# Reading a nanobody interface, mutant by mutant

Target, a PepSY domain-containing protein: MKTLTTLLAALTMVMATCVTQARGIDPQEVLRLSDAGTLQTSERLDAKALSKHPGASIIGTQLKNIYGRYVYNVELRDAQDIEWVLELDAATGQVYRNHQDN

Starting nanobody (VHH): QVQLQESGGGLVQAGGSLRLSCAASGRTSSIAAMGWFRQAPGKEREFVAAINTNTGSTNYADSVKGRFTISRDNAKNTVYLQMNSLKPEDTAVYYCAALSISGGGSFSIYWGQGTQVTVSS

The site combines a helical stretch around target P27 to D35 with a neighbouring patch that includes helical S42 and strand residues T61, L63 and Y72. All structures and binding effects here come from computer prediction, not from experiments.

Numbering is sequential along each chain, with no antibody scheme. Residues belong to the binder unless marked as the target's. Each mutant is built on and compared with the reference, the best design so far.

## 1. I109L

Does it matter whether CDR3 position 109 holds isoleucine or leucine?

Result: The mutant is about as good a predicted binder, and the reference stays. I109 packs against target L31 and S34, whereas leucine only grazes them. Similar size and hydrophobicity may explain why the looser fit costs little.

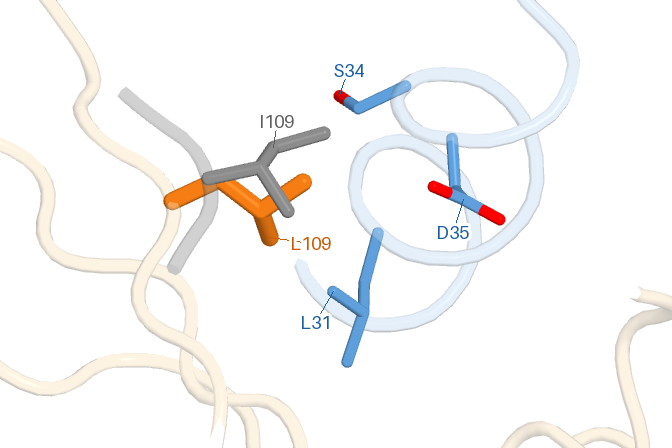
I109L beside target L31, S34 and D35, with the old side chain gray, the new one orange and target residues blue. Only one of the repeated predictions is pictured each time, with dashes for its possible hydrogen bonds; the text counts only contacts that most of the models share.

## 2. G105T

What does threonine do at position 105 in CDR3?

Result: It makes a poorer predicted binder and is dropped. G105 lightly brushes target T61, Q62, L63 and Y72, but the mutant cannot be placed reliably. Glycine allows backbone shapes that other residues resist, and the loop may need one here.

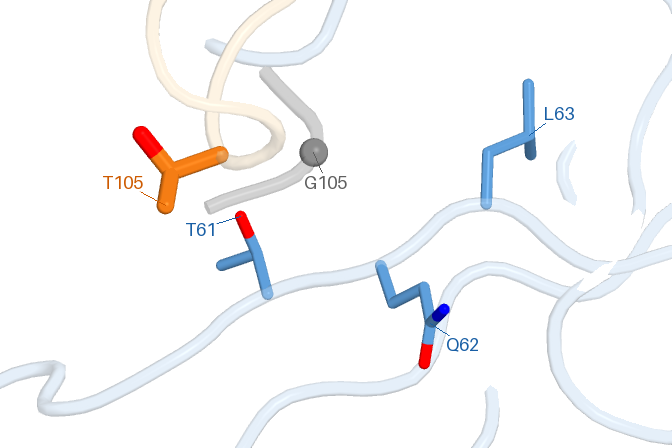
G105T with target T61, Q62 and L63.

## 3. L99W and I109N

How do a larger and a more polar side chain fare together in CDR3?

Result: This mutant is a poorer predicted binder, so neither change is kept. In the reference, L99 rests on target P27, V30 and L31, and I109 on target L31 and S34. The mutant's pose is uncertain. Tryptophan may crowd the helix, or asparagine may suit its nonpolar face badly, but the effects cannot be separated.

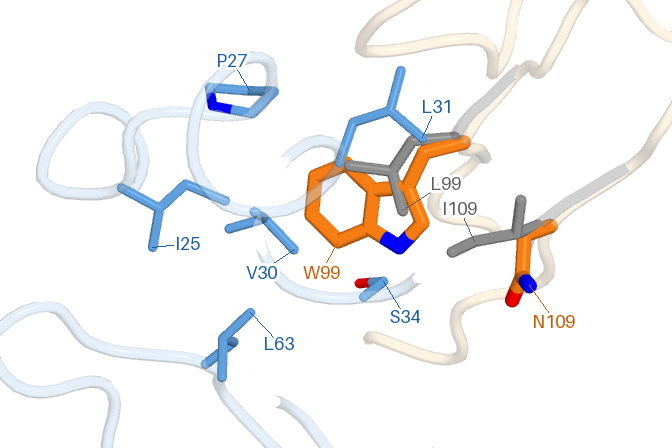
L99W and I109N laid onto the earlier pose, near target P27, V30, L31 and S34.

## 4. F107Y

What follows from adding a hydroxyl to the ring at CDR3 position 107?

Result: A better predicted binder emerges and becomes the reference. Like phenylalanine, tyrosine lies against target L63 and Y72 and keeps a backbone hydrogen bond to target S42. It gives up packing on target T41 and S42, and A33 loses its contact with target Q28. However, Y107 now hydrogen-bonds to the backbone of target Q40, which probably accounts for the gain.

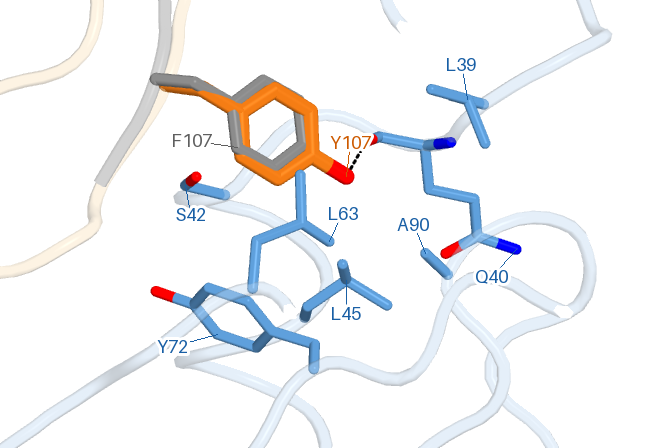
F107Y with target Q40, S42, L63 and Y72.

## 5. G105H

How does histidine compare with glycine at CDR3 position 105?

Result: The mutant is a poorer predicted binder and is set aside. Glycine's light contacts around target T61 give way to a backbone hydrogen bond to that residue. The pose shifts, bringing A33 against target Q28 and Y107 against target S42. These gains do not explain the decline, though loop strain might.

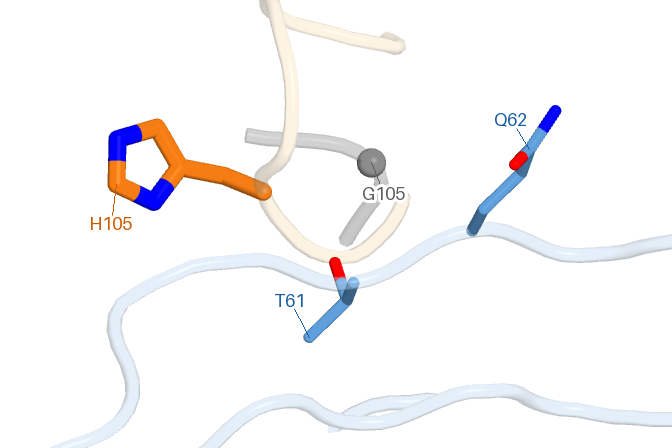
G105H with target T61 and Q62.

## 6. G35Y

What happens when tyrosine replaces glycine at the end of CDR1?

Result: G35Y is a far poorer predicted binder and is discarded. G35 only skims target L31, and with tyrosine no dependable pose is found. The space above glycine may be room that the target helix needs.

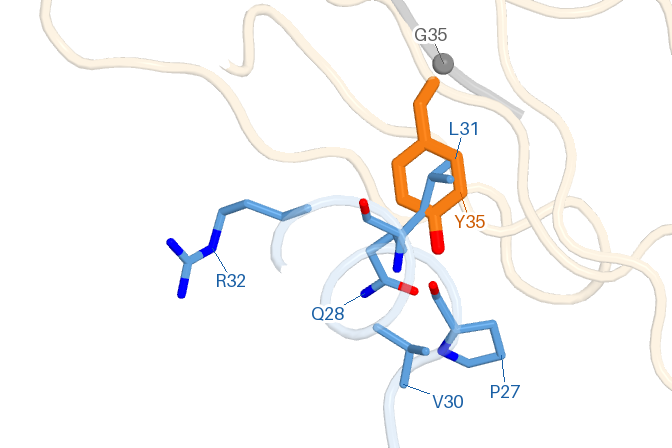
G35Y laid onto the earlier pose, near target Q28, L31 and R32.

## 7. A50R

How does a long, charged side chain fare at CDR2 position 50?

Result: Arginine gives a poorer predicted binder, so alanine stays. A50 sits against target Q28, while the mutant's placement is unreliable. Crowding, or repulsion from nearby target R32, could be responsible.

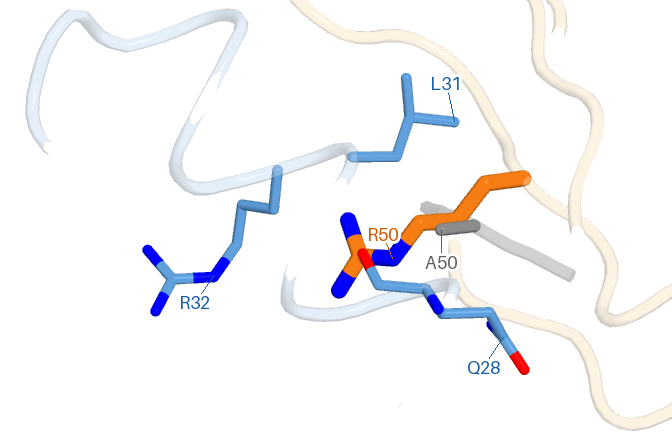
A50R with target Q28, L31 and R32.

## 8. A97Y

What does an aromatic ring do at the base of CDR3?

Result: The mutant is a far poorer predicted binder and is not kept. A97 makes only faint contact with target L31, and tyrosine leaves the pose uncertain. As at position 35, there seems to be little room opposite this leucine.

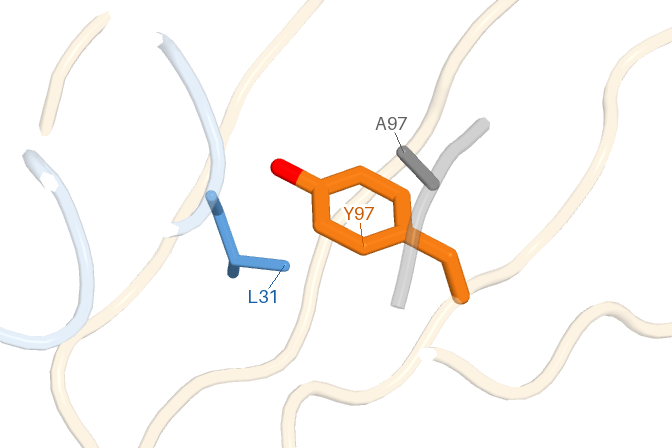
A97Y with target L31.

## 9. A33F

How does phenylalanine compare with alanine at CDR1 position 33?

Result: It yields a far poorer predicted binder, and the reference stands. A33 nestles against target P27, but the mutant has no trustworthy pose. A methyl group probably permits a close approach that a ring obstructs.

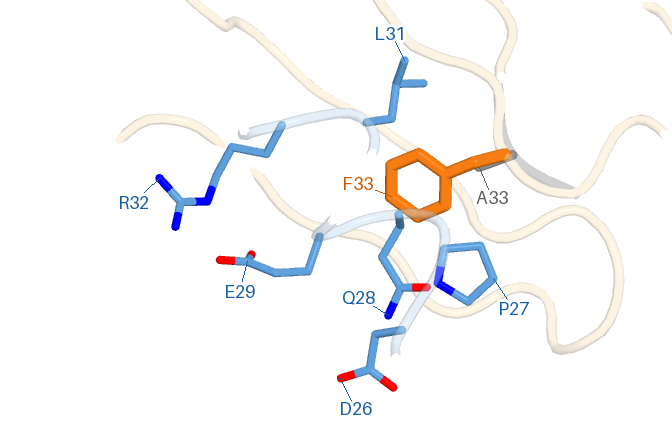
A33F laid onto the earlier pose, near target P27, Q28 and L31.

## 10. G35F

What about a ring without a hydroxyl at CDR1 position 35?

Result: This too is a far poorer predicted binder and is dropped. Glycine's slight contact with target L31 again gives way to an uncertain pose. Since both rings fare badly, bulk is a likelier cause than the hydroxyl.

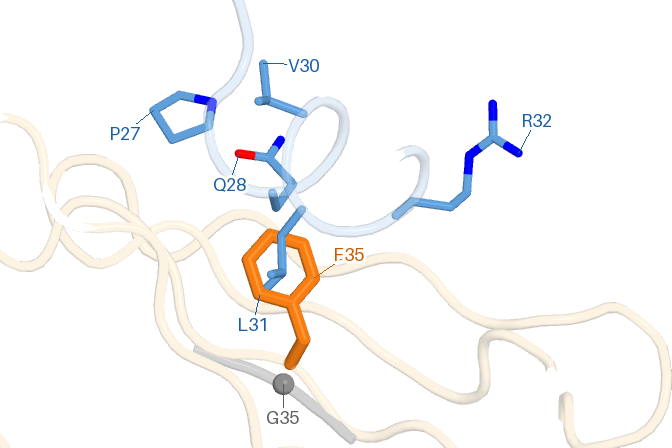
G35F laid onto the earlier pose, near target Q28, L31 and R32.

## 11. A33W

What does tryptophan do at CDR1 position 33?

Result: A far poorer predicted binder results, so A33 remains. Alanine packs against target P27, whereas the tryptophan mutant cannot be positioned with confidence. Together with A33F, this suggests a tight space at the start of the target helix.

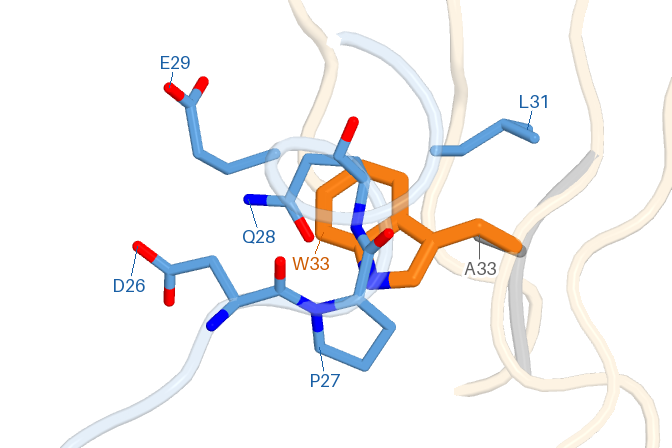
A33W laid onto the earlier pose, near target P27, Q28 and L31.

## 12. G105A

What difference does a methyl group make at CDR3 position 105?

Result: G105A is a poorer predicted binder and is not carried forward. Alanine presses on target T61, which glycine only brushes, and Y107 gains contact with target S42. However, G104 loses its backbone hydrogen bonding to target T61, and R45 stops packing against target D35. All the replacements tried here fare worse, suggesting that the loop depends on glycine's smallness or flexibility.

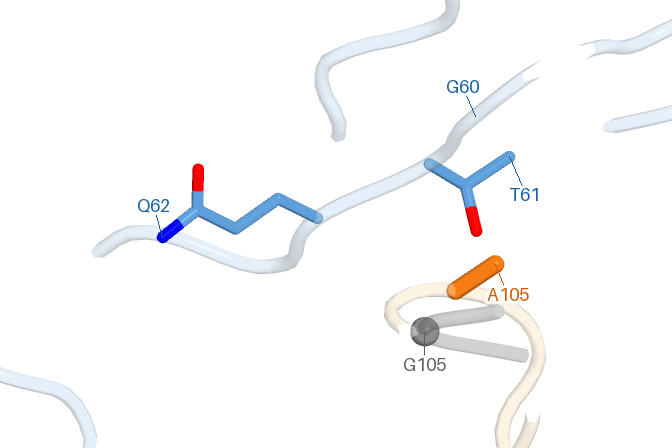
G105A with target G60, T61 and Q62.

## 13. Y107R

How does arginine compare with tyrosine at CDR3 position 107?

Result: The mutant is a far poorer predicted binder, so tyrosine stays. Y107 packs against target L63 and Y72 and hydrogen-bonds to target Q40 and S42, while arginine gives no reliable pose. Although arginine can donate hydrogen bonds, this partly hydrophobic spot appears to prefer an uncharged ring.

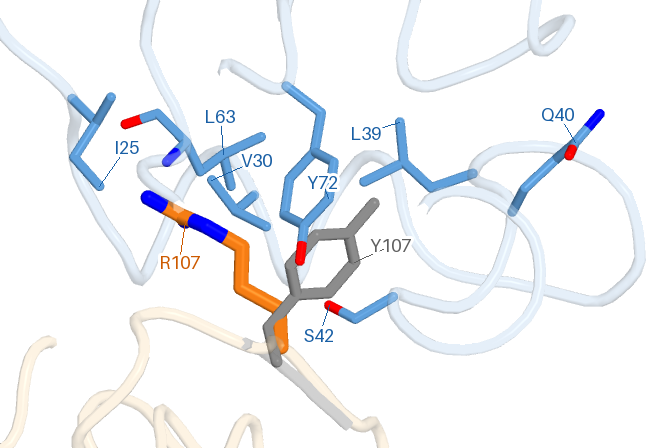
Y107R laid onto the earlier pose, near target Q40, S42, L63 and Y72.

## 14. I51P

What does proline do at position 51 in CDR2?

Result: It makes a better predicted binder, which becomes the reference. I51 hardly meets target Q28, whereas P51 forms a backbone hydrogen bond to it. The pose shifts: A33 packs against target Q28 and S106 hydrogen-bonds to target Y72. Meanwhile, A50 and N52 lose their contacts with target Q28, and R45 its packing on target D35. Proline may hold the backbone in a useful shape, but so mixed an exchange leaves the cause unclear.

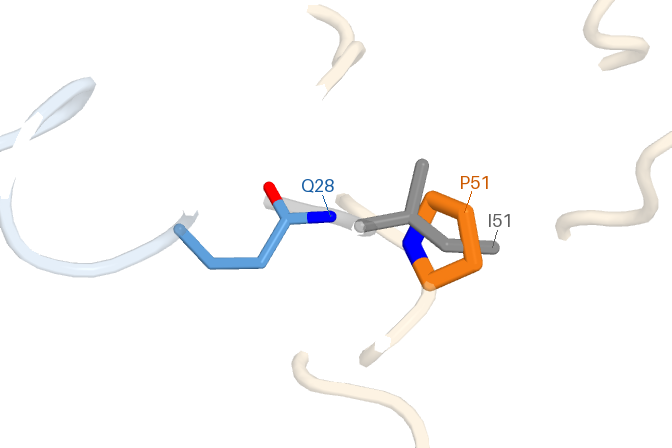
I51P with target Q28.

## 15. A97G and I101M

How do glycine at 97 and methionine at 101, both in CDR3, act together?

Result: The mutant is a far better predicted binder, and both changes enter the reference. G97, like alanine, only grazes target L31. I101 has no consistent target contact, but M101 packs against target L63. S106 loses its hydrogen bond to target Y72. Flexible methionine may reach a nonpolar surface that isoleucine misses, and glycine may ease crowding, but neither is tested alone.

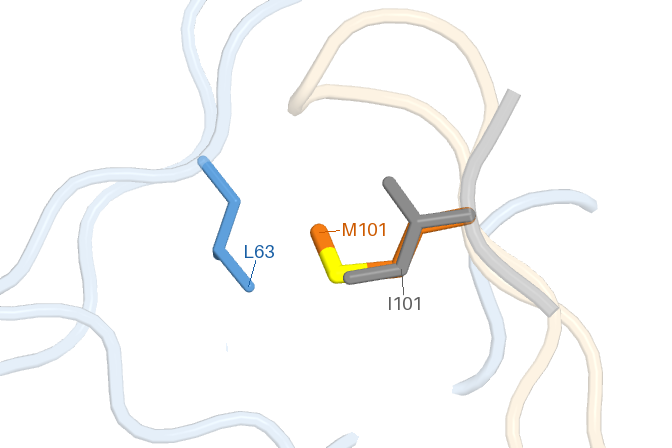
I101M with target L63, the old binder laid onto the new pose.

## 16. S106H

What does histidine do in place of serine at CDR3 position 106?

Result: S106H is a better predicted binder and takes over as the reference. The backbone hydrogen bond to target T61 persists, while histidine adds packing against target S42 and a hydrogen bond to target D46. Its longer, polar side chain plausibly suits an acidic partner beyond serine's reach.

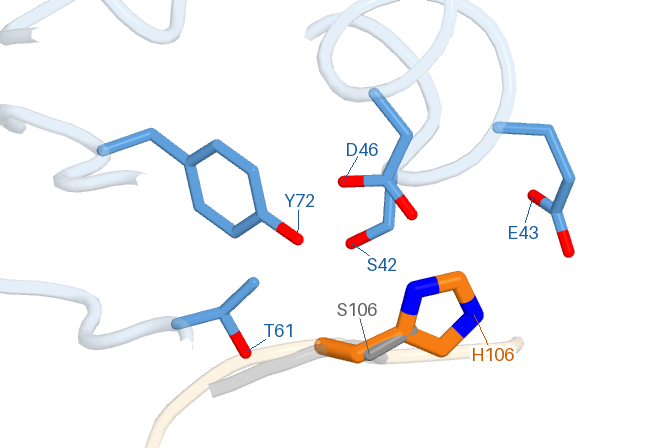
S106H with target S42, D46 and T61.

## 17. N54S and N59E

What comes of exchanging these polar residues in CDR2?

Result: The mutant is a comparable predicted binder, and neither change is kept. Position 54 has no stable target contact with either residue. E59, like asparagine, only brushes target R32, forming no salt bridge despite the opposite charges. T55 gains a hydrogen bond to the backbone of target I25, without evident benefit.

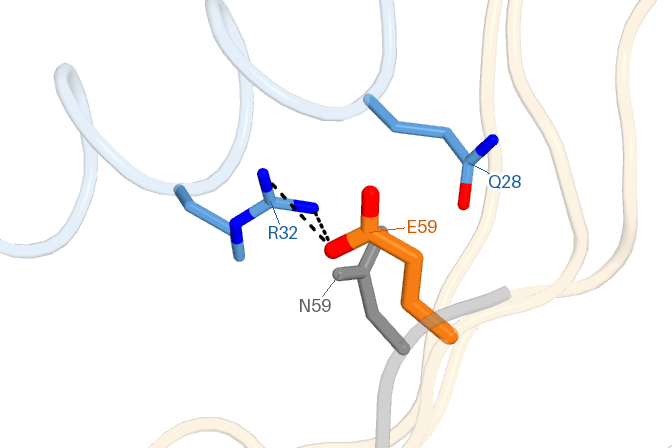
N59E with target Q28 and R32.

## 18. I109F

How does an aromatic side chain fare at CDR3 position 109?

Result: Phenylalanine makes a far poorer predicted binder and is dropped. It keeps isoleucine's contacts with target L31 and S34 and adds target V30 and T41, while F37 gains target R32. Yet M101 leaves target L63, Y107 leaves target V30, and G104 loses its backbone hydrogen bond to target Q62. The ring seems to win its contacts at the expense of the rest of CDR3.

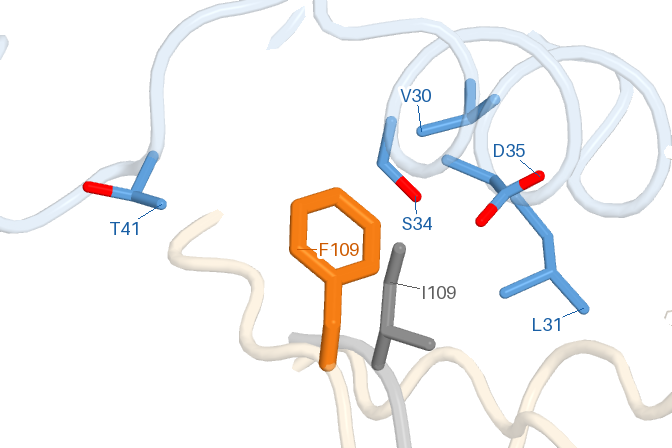
I109F with target V30, L31, S34 and T41.

## 19. T55N

Does it matter whether CDR2 position 55 holds threonine or asparagine?

Result: As a predicted binder the mutant is essentially unchanged, and the reference stays. T55 has no lasting target contact, and asparagine merely skims target Q21. The position is probably too peripheral for this change to matter.

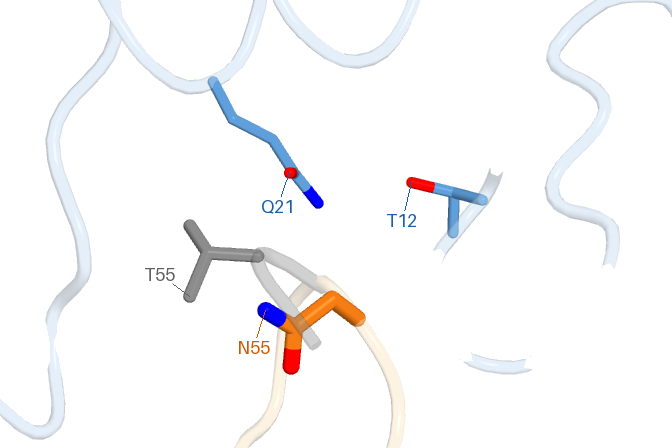
T55N with target T12 and Q21, the old binder laid onto the new pose.

## The resulting design

The best design is mutant 16, carrying I51P, A97G, I101M, S106H and F107Y. It is a far better predicted binder than the starting nanobody, and its interface is modelled with confidence.

Final sequence: QVQLQESGGGLVQAGGSLRLSCAASGRTSSIAAMGWFRQAPGKEREFVAAPNTNTGSTNYADSVKGRFTISRDNAKNTVYLQMNSLKPEDTAVYYCGALSMSGGGHYSIYWGQGTQVTVSS

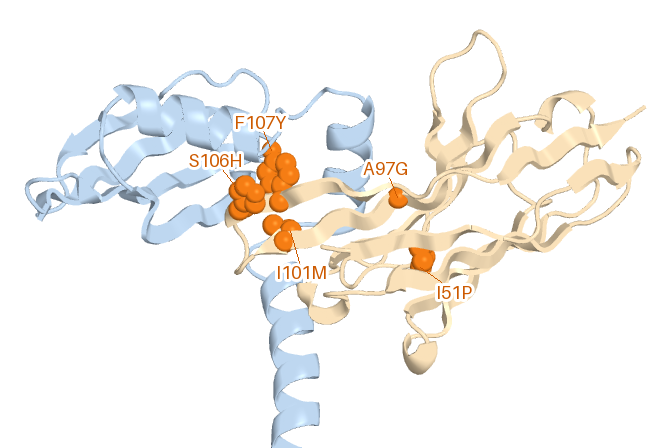
The whole final complex, with the target pale blue, the binder pale orange and side chains that differ from the start as orange spheres.

## What this target wants from a binder

Along the target helix from P27 to D35, the predictions favor a close, largely nonpolar fit. A32, A33 and A50 meet target P27 or Q28, while aliphatic L99 and I109 cover the face around target L31. Framework F37, F47 and W111 add packing, and R45 forms a salt bridge with target D35, though these framework positions are never varied. In CDR2, proline is preferred to isoleucine at 51.

At the neighbouring patch, the predictions favor tyrosine at 107, with its ring against target L63 and Y72 and its hydroxyl toward the backbone of target Q40. They also favor histidine at 106, reaching target D46, and methionine at 101 together with glycine at 97. Glycine is preferred at 105, beside the backbone hydrogen bonds that G104 makes to the target strand.

The predictions disfavor aromatic rings at 33, 35, 97 and 109, arginine at 50 and 107, and the pairing of L99W with I109N. The polar changes tried at 54, 55 and 59 make little difference. Throughout, an added contact is worth judging by what it does to the rest of the interface.